# Reshaping a nanobody against an I78 family peptidase inhibitor

A proline sits in a long loop of the I78 family peptidase inhibitor from Rhodospirillum rubrum, with leucines on one side and a serine on the other. Its greasy ring lies at the heart of the site our nanobody is modelled against. Every structure and outcome here is a computer prediction, not a measurement.

The target: PPTVEAESLPIASPTACGAASLEDRVGGPLLPSGTPDPTDGPFLRLSDLPQPHRILVPGAFATEDFRPDRLNVHLDSLGRVARLTCG

The starting nanobody: QVQLVESGGGLVQAGGSLRLSCTASGRTSHIVNRAWFRQAPGKEREFLATVWLFTGLTYYMDSVKGRFTISRDKGKNTVYLQMDSLKPEDTAVYYCTAERTIYHFYAYWGQGTQVTVSS

Predicted starting complex, target first:
């Protein structure tokens, strides 16, 4: 399928993929599985992510196939969750 | 269908260094990070370090931060663990692993390589 910059992907309602229930994690790091929980601040762990999902970094290109149940985890350059979208 | 092969373990004096390698083969397109764990006798396997493949960012447990460095060679599908300032308590079997984007996060494991640090 064709690809576009991740920032331009079409999006669905945030409830379709579980993004709405994770909104309070935005701003925190995405952490690997098996690490201790941080003592403060928001975080999101790979094991917390609903399926299906994909992880998108700044400037990344991703397929345009539209999947309203797929969680897109957009990271900033520091590995923090910048936003969560469905598509 | 990912196979991981470790190498580089051995016996080393306290204060010394070792570099472990882990080469991946097979279908690696769904792997999001490569990581190292270790297991000392009678203890549970513990996470040490990871490198996120999508950013190159690294995360370390406090017990090894500053002494261990994870790095990778994208062209060879190889991840390294440089271990400096080794201590007897670092004695363990060291495992490389890979986490994928779906439910079974650390689904692929190497056979392990023994590291023994003498005092």
């Amino acid at each position: 399928p064709p690809t576009v910059e991740a920032e331009s992907l079409p999006i669905a309602s945030p409830t379709a993929c579980g993004a709405a229930s994770l909104e309070d994690r935005v701003g925190g790091p995405l952490l690997p599985s098996g690490t201790p929980d941080p003592t403060d601040g928001p975080f999101l762990r790979l094991s917390d992510l609903p399926q299906p999902h994909r992880i998108l970094v700044p400037g990344a290109f991703a397929t345009e196939d539209f999947r309203p149940d797929r969680l897109n985890v957009h990271l900033d350059s520091l590995g923090r969750v910048a936003r969560l979208t469905c598509g | 269908q990912v196979q991981l092969v470790e190498s580089g373990g051995g016996l080393v004096q306290a204060g010394g260094s070792l570099r472990l390698s882990c080469t991946a083969s097979g279908r690696t397109s769904h792997i999001v990070n490569r990581a190292w764990f270790r297991q000392a006798p009678g203890k549970e396997r513990e996470f040490l370090a990871t490198v996120w493949l999508f950013t190159g960012l690294t995360y370390y447990m406090d017990s090894v931060k500053g002494r261990f460095t994870i790095s990778r060679d994208k062209g060879k599908n190889t991840v390294y663990l440089q271990m400096d300032s080794l201590k007897p308590e670092d004695t363990a079997v060291y495992y490389c692993t890979a986490e994928r984007t779906i439910y079974h996060f650390y689904a692929y494991w190497g056979q392990g390589t023994q590291v023994t640090v003498s005092s």

Numbering runs sequentially along each chain, without an antibody scheme. That proline is the target's Pro32, initially met by the binder's Phe47, Thr50, Trp52 and Tyr59. All mutations are in the binder, and each variant is built on and compared with the baseline, the best design so far.

## Trp52Tyr/Tyr103Thr/Phe105Leu

What happens to binding if we go with Trp52Tyr/Tyr103Thr/Phe105Leu? It is predicted to weaken. In the baseline, CDR2's Trp52 covers target Leu30, Leu31, Pro32 and Leu46, while CDR3's Tyr103 meets target Gln51 and Phe105 meets Leu46 and Ser47. All three shrink, possibly costing surface, but the variant has no reliable placement to inspect.

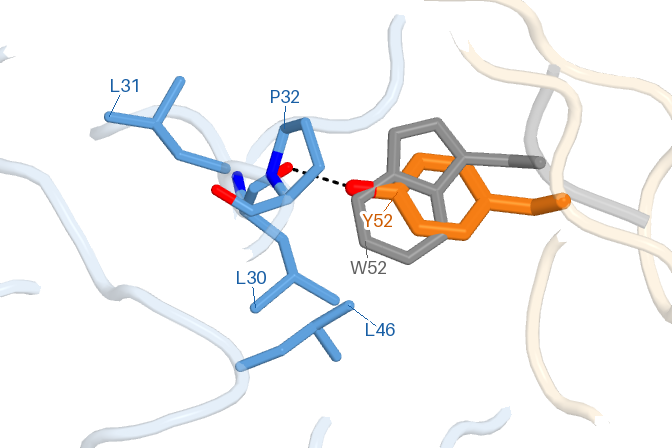
Trp52Tyr beside target Leu30, Leu31, Pro32 and Leu46, with the old side chain gray, the new one orange and the target's residues blue. Throughout, dashed lines are the polar contacts of just the one model drawn; the discussion ignores those that don't recur across predictions.

## Thr55Leu/Thr101Ser/Ala107Lys

In which direction does Thr55Leu/Thr101Ser/Ala107Lys push predicted binding? Upward. Leu55 in CDR2 offers target Val57 a greasier partner. In CDR3, Ser101 trades threonine's backbone hydrogen bonds to target Gln51 and His53 for contact with Leu46 and a side-chain bond with His53. Lys107 reaches where alanine could not, hydrogen-bonding to target Ser33 as binder Tyr106 lets go. Any could be helping, and all three join the baseline.

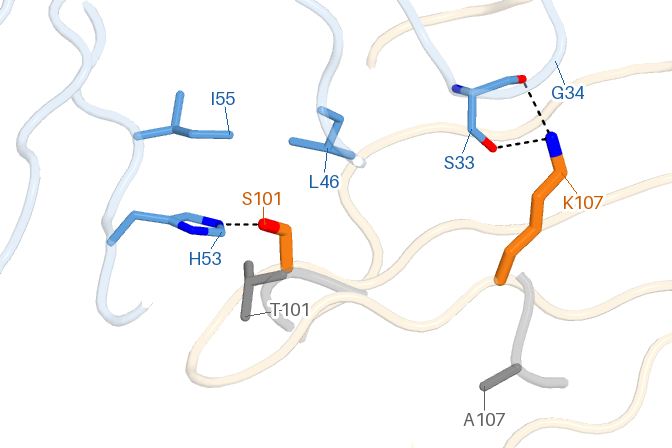
Thr101Ser and Ala107Lys with target Ser33, Leu46 and His53.

## Phe54Arg/Leu55Ile

Is Phe54Arg/Leu55Ile an upgrade? No, a large predicted downgrade. The baseline's Phe54 rests against target Ile55, Val57 and Leu75, with Leu55 also on Val57. The variant cannot be placed with confidence, but arginine's charge plausibly suits this hydrophobic patch poorly.

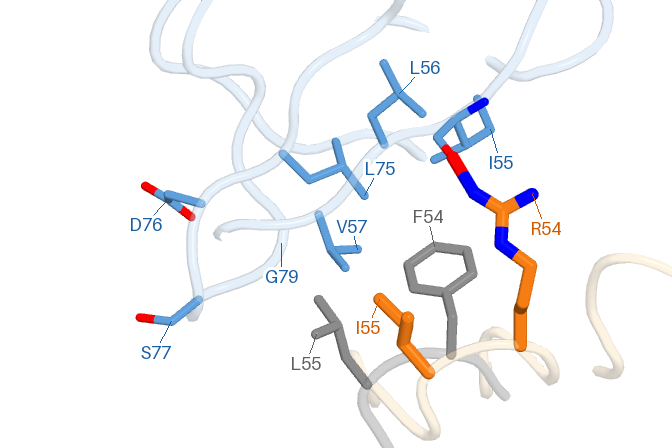
Leu55Ile and Phe54Arg near target Ile55, Val57 and Leu75.

## Leu55Arg/Phe105Tyr

How does binding fare with Leu55Arg/Phe105Tyr? It gets weaker in the model. Arg55 gives up target Val57 and finds no lasting replacement. Tyr105 keeps target Leu46 and Ser47 and adds hydrogen bonds to Ser33 and Gln51, but binder Trp52 and Ser101 slip off Leu46. The new bonds apparently don't repay the lost packing.

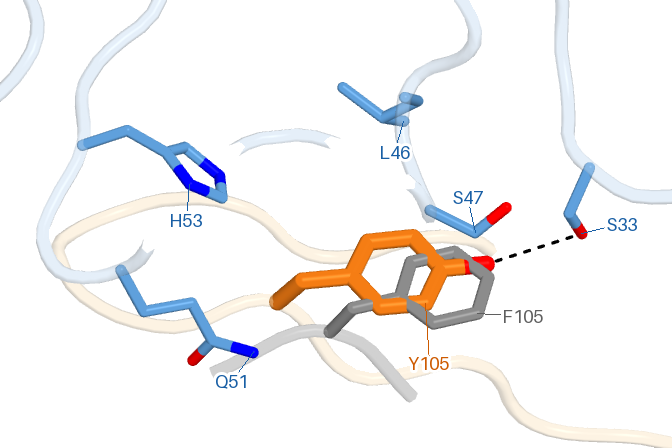
Phe105Tyr among target Ser33, Leu46, Ser47 and Gln51.

## Trp52Leu/Leu57Val

Which way does Trp52Leu/Leu57Val move predicted binding? Sharply upward. Leu52 leaves tryptophan's spot around target Pro32 and touches Leu75 instead, while Val57, also in CDR2, keeps target Leu78. Binder Val32 now reaches target Leu46, and binder Tyr59 regains Leu31. Less bulk may let the surfaces settle together, though neither mutation is tested alone. This becomes the baseline.

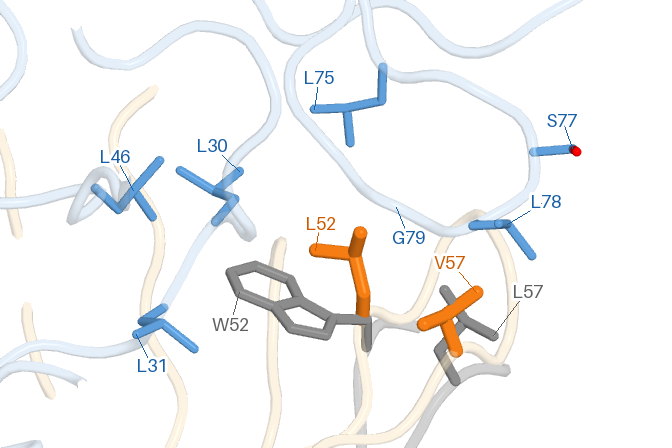
Trp52Leu and Leu57Val with target Leu46, Leu75 and Leu78.

## Thr50Met/Glu99Val

Does Thr50Met/Glu99Val count as an upgrade? No, the prediction is a steep downgrade, with no trustworthy complex. Thr50 in CDR2 and Glu99 in CDR3 both touch target Pro32 in the baseline, and Glu99 hydrogen-bonds to the backbone and side chain of Ser33. Valine's side chain cannot make those bonds, and methionine may crowd the proline.

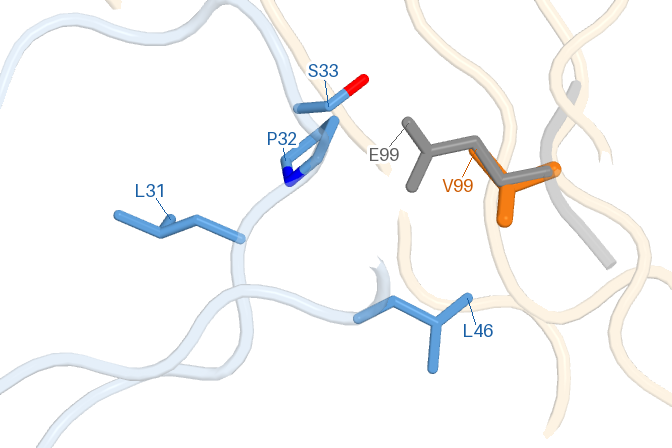
Glu99Val, laid onto the baseline's pose, near target Pro32 and Ser33.

## Thr50Glu/Phe54Ile/Ile102Phe

What becomes of binding with Thr50Glu/Phe54Ile/Ile102Phe? It is predicted to fall a long way, and the binder's position becomes uncertain. Phe54 was touching target Val57, and Ile102 had no consistent partner. One suspect is Glu50, which would put a charge against the target's nonpolar Pro32.

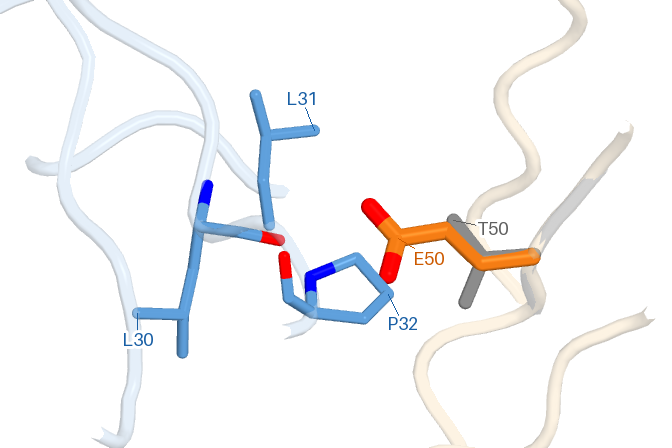
Thr50Glu, laid onto the baseline's pose, near target Leu30, Leu31 and Pro32.

## Tyr59His/Phe105Asp

Where does Tyr59His/Phe105Asp send predicted binding? Far downward. His59 retains tyrosine's contact with target Leu31. Asp105 hydrogen-bonds to target His53 but abandons Leu46 and Ser47, and binder Lys107 loses its bond to the Ser33 side chain. A small charged group seems a poor substitute for a ring against this helix.

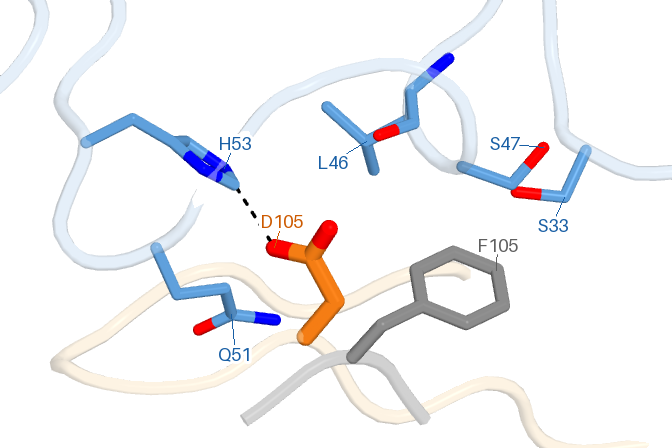
Phe105Asp with target Leu46, Ser47 and His53.

## Phe54Pro/Tyr103Leu

Is Phe54Pro/Tyr103Leu a step up? No, more of a predicted sidegrade, so the baseline stays. Proline still meets target Val57, suggesting that this contact needs no aromatic ring. Position 103 only grazes target Gln51 as either tyrosine or leucine.

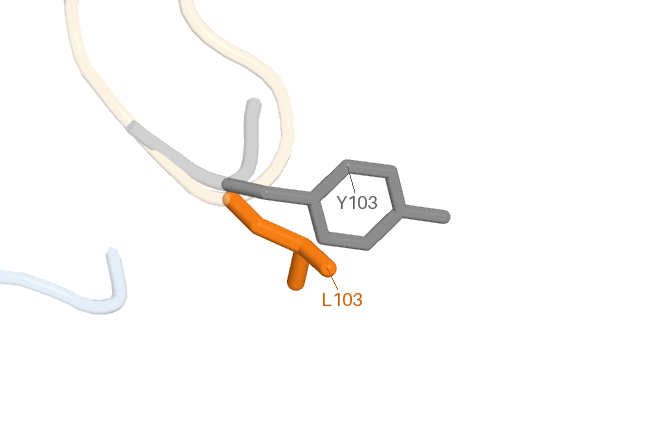
Tyr103Leu, with no target residue close enough to be drawn.

## Leu55Ile/Ser101Gln/Tyr103Asn

What does Leu55Ile/Ser101Gln/Tyr103Asn do to binding? In the model, it weakens greatly. Ile55 keeps target Val57 but misses Leu75, which leucine reaches in this baseline. Gln101 bonds to target Gln51 instead of His53 and loses Leu46, perhaps because it is too long for serine's niche. Asn103 remains peripheral.

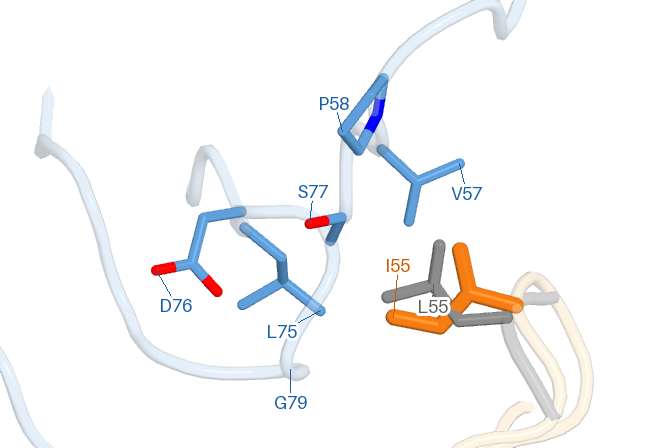
Leu55Ile near target Val57 and Leu75.

## Asn33Leu/His104Gly

In which direction does Asn33Leu/His104Gly push predicted binding? Upward. Asn33 in CDR1 touched only target Pro32, whereas Leu33 nestles against Leu30, Leu31, Pro32 and Leu46, the cluster Trp52 once covered. Position 104 merely brushes target Gln51 before and after. The hydrophobic fit is the likelier explanation, although glycine could help by loosening CDR3. Both are carried forward.

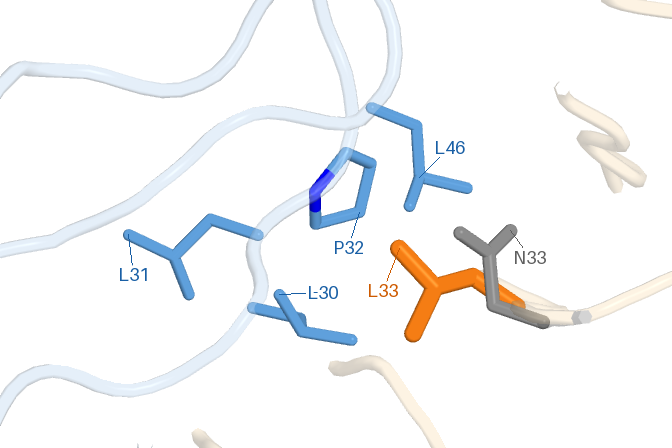
Asn33Leu against target Leu30, Leu31, Pro32 and Leu46.

## Ser101Val/Lys107Thr

Is Ser101Val/Lys107Thr an upgrade? No, a predicted downgrade. Val101 touches target His53, but serine's hydrogen bonds to His53 and Gln51 are gone, as is its Leu46 contact. Thr107 hardly reaches target Ser33, where lysine was hydrogen-bonding. Losing these polar anchors probably explains the drop.

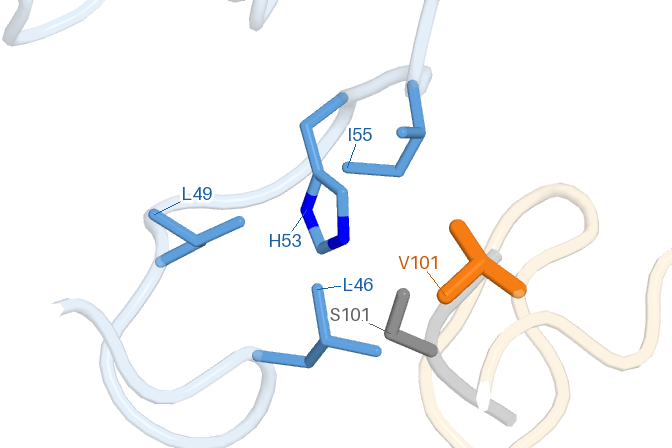
Ser101Val near target Leu46 and His53.

## Leu33Phe/Leu55Glu/Tyr59Phe

What happens to binding with Leu33Phe/Leu55Glu/Tyr59Phe? It is expected to weaken. Phe33 keeps all of leucine's partners, but Glu55 moves from target Val57 to Ser77, and Phe59 loses target Pro29 and Leu31. The framework's Phe47 also comes off target Pro32 and Pro36, so the cost may lie in a looser hold on that loop.

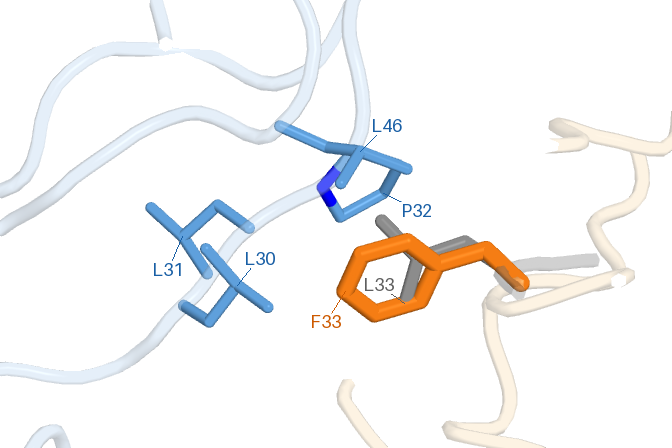
Leu33Phe with target Leu30, Leu31, Pro32 and Leu46.

## Tyr59Trp/Glu99Met/Ser101Gln

Which way does Tyr59Trp/Glu99Met/Ser101Gln take predicted binding? Steeply downward, leaving no dependable arrangement. Met99 cannot reproduce glutamate's bonds to target Ser33. Gln101 lengthens the side chain by target His53, and Trp59 enlarges the one by Pro29 and Leu31. Any of these could be responsible.

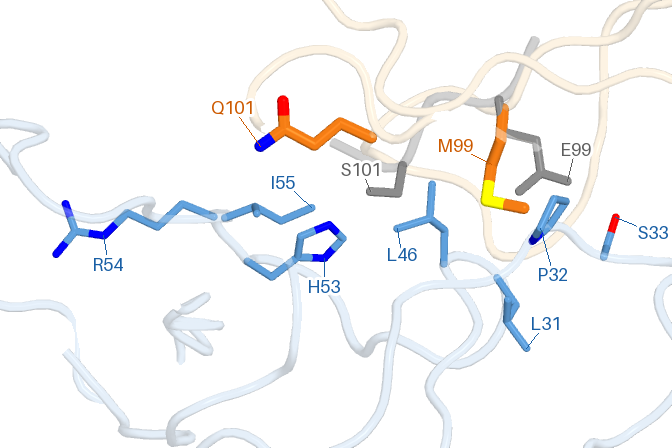
Ser101Gln and Glu99Met, laid onto the baseline's pose, near target Pro32, Ser33 and His53.

## Leu33Ile/Thr50Val

Does Leu33Ile/Thr50Val improve on the baseline? No, it is a large predicted downgrade. Ile33 keeps target Leu30, Pro32 and Leu46 but loses Leu31, as does binder Tyr59. Val50 touches target Pro32 just as threonine did. Side-chain shape or threonine's hydroxyl may matter, but these modest contact changes don't explain so big a fall.

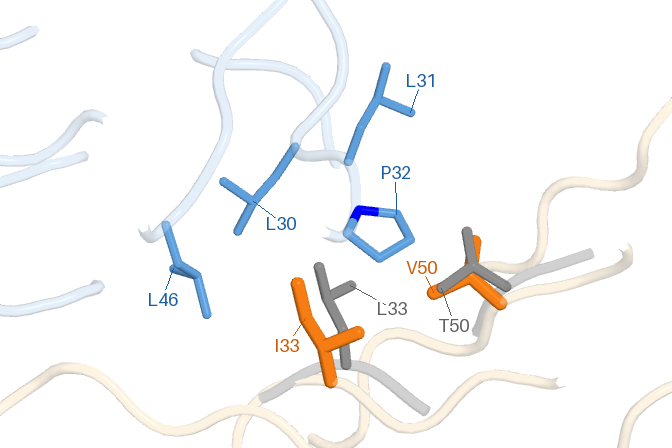
Leu33Ile and Thr50Val around target Leu31 and Pro32.

## Leu55Asn/Tyr59Arg/Phe105Trp

How does binding respond to Leu55Asn/Tyr59Arg/Phe105Trp? The prediction is roughly unchanged. Asn55 exchanges target Val57 for a hydrogen bond to the Ser77 backbone. Arg59 keeps target Pro29 and Leu31 but nears the like-charged Arg80. Trp105 holds target Leu46 and Ser47 and adds Ser33, while binder Glu99 loses its bond to that serine's side chain. Gains and losses seem to cancel, and the baseline stands.

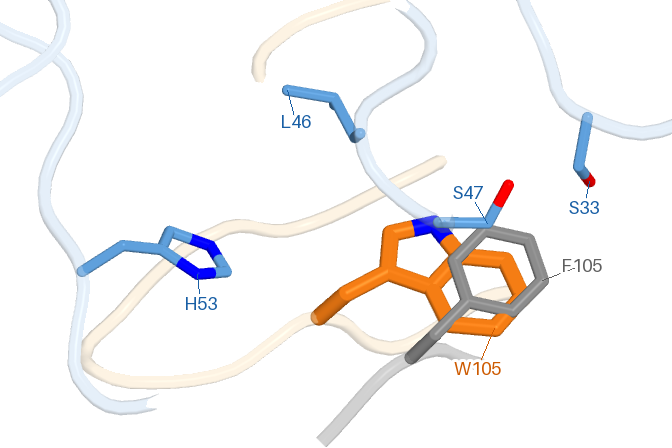
Phe105Trp with target Ser33, Leu46 and Ser47.

## Thr50Val/Glu99Tyr

Where does Thr50Val/Glu99Tyr push predicted binding? Far downward, with no convincing docked structure. Tyrosine puts a bulky ring where glutamate met target Pro32 and bonded to Ser33. Yet Val50, also beside Pro32, has already featured in a large drop, so the blame cannot be assigned to position 99 alone.

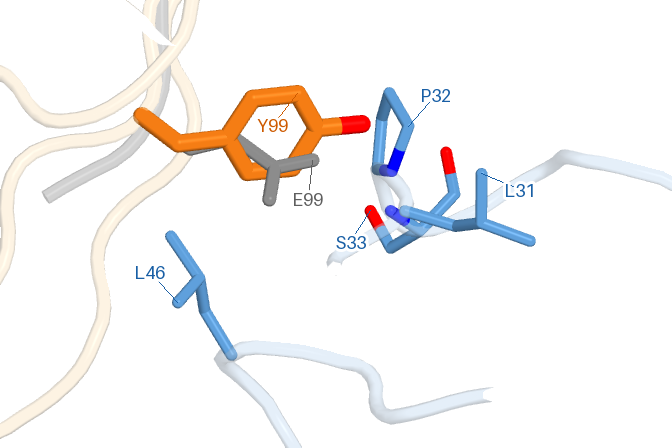
Glu99Tyr, laid onto the baseline's pose, near target Pro32 and Ser33.

## Phe54Leu/Phe105Tyr

Is Phe54Leu/Phe105Tyr an upgrade? No, a sidegrade by prediction. Leu54 preserves the contact with target Val57. Tyr105 keeps target Leu46 and Ser47 and bonds to Ser33, but binder Glu99 loses its bond to the same side chain, which looks like an even trade. The baseline stays.

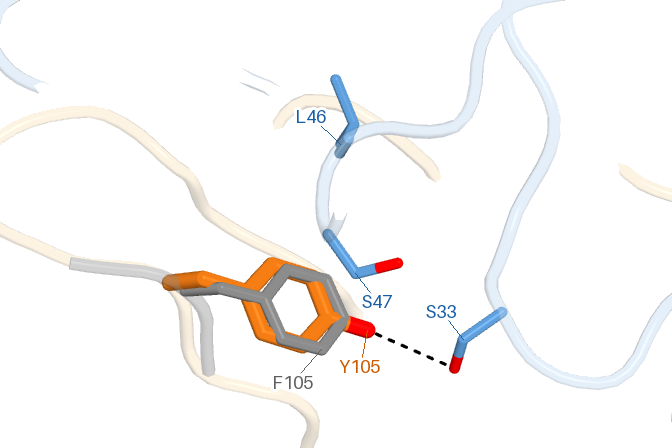
Phe105Tyr beside target Ser33, Leu46 and Ser47.

## What this target wants

The best design carries Asn33Leu/Trp52Leu/Thr55Leu/Leu57Val/Thr101Ser/His104Gly/Ala107Lys. It has a confidently modelled interface and is predicted to bind far better than the start.

Its sequence: QVQLVESGGGLVQAGGSLRLSCTASGRTSHIVLRAWFRQAPGKEREFLATVLLFLGVTYYMDSVKGRFTISRDKGKNTVYLQMDSLKPEDTAVYYCTAERSIYGFYKYWGQGTQVTVSS

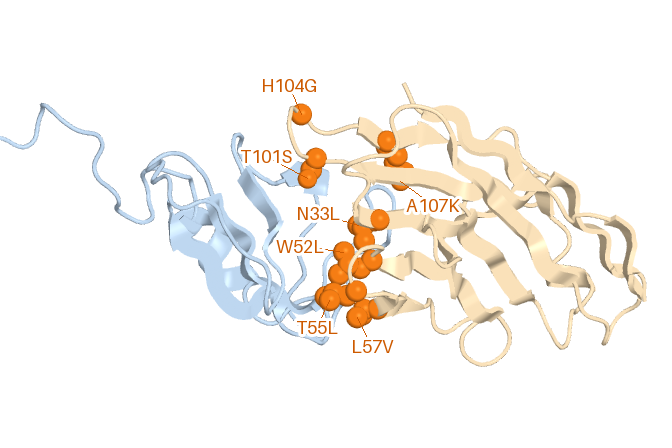
The whole final complex, with the target pale blue, the binder pale orange and side chains that differ from the start as orange spheres.

Mutations always came in groups, so lessons about single positions are inferences. The predictions favor a fitted hydrophobic surface around target Leu30, Leu31, Pro32 and Leu46: leucine at binder position 33 and threonine at 50, supported by Val32, Tyr59 and the framework's Phe37, Phe47 and Met61. They favor leucine over tryptophan at 52 when paired with valine at 57, which meets target Leu78.

The favored polar anchors are binder Glu99 and Lys107 for target Ser33, and a small Ser101 for Gln51 and His53. Position 105 does best with an aromatic ring against target Leu46 and Ser47. Near target Val57, position 54 accepts phenylalanine, leucine or proline, and 55 suits leucine, with asparagine tolerated in one combination. Position 103 offers little contact.

The predictions argue against replacing Thr50, Glu99 or Ser101, against charges at 54, 55 or 105, and against isoleucine at 33, 54 or 55. Here, a new hydrogen bond is no guarantee of better predicted binding when it comes at the expense of hydrophobic packing.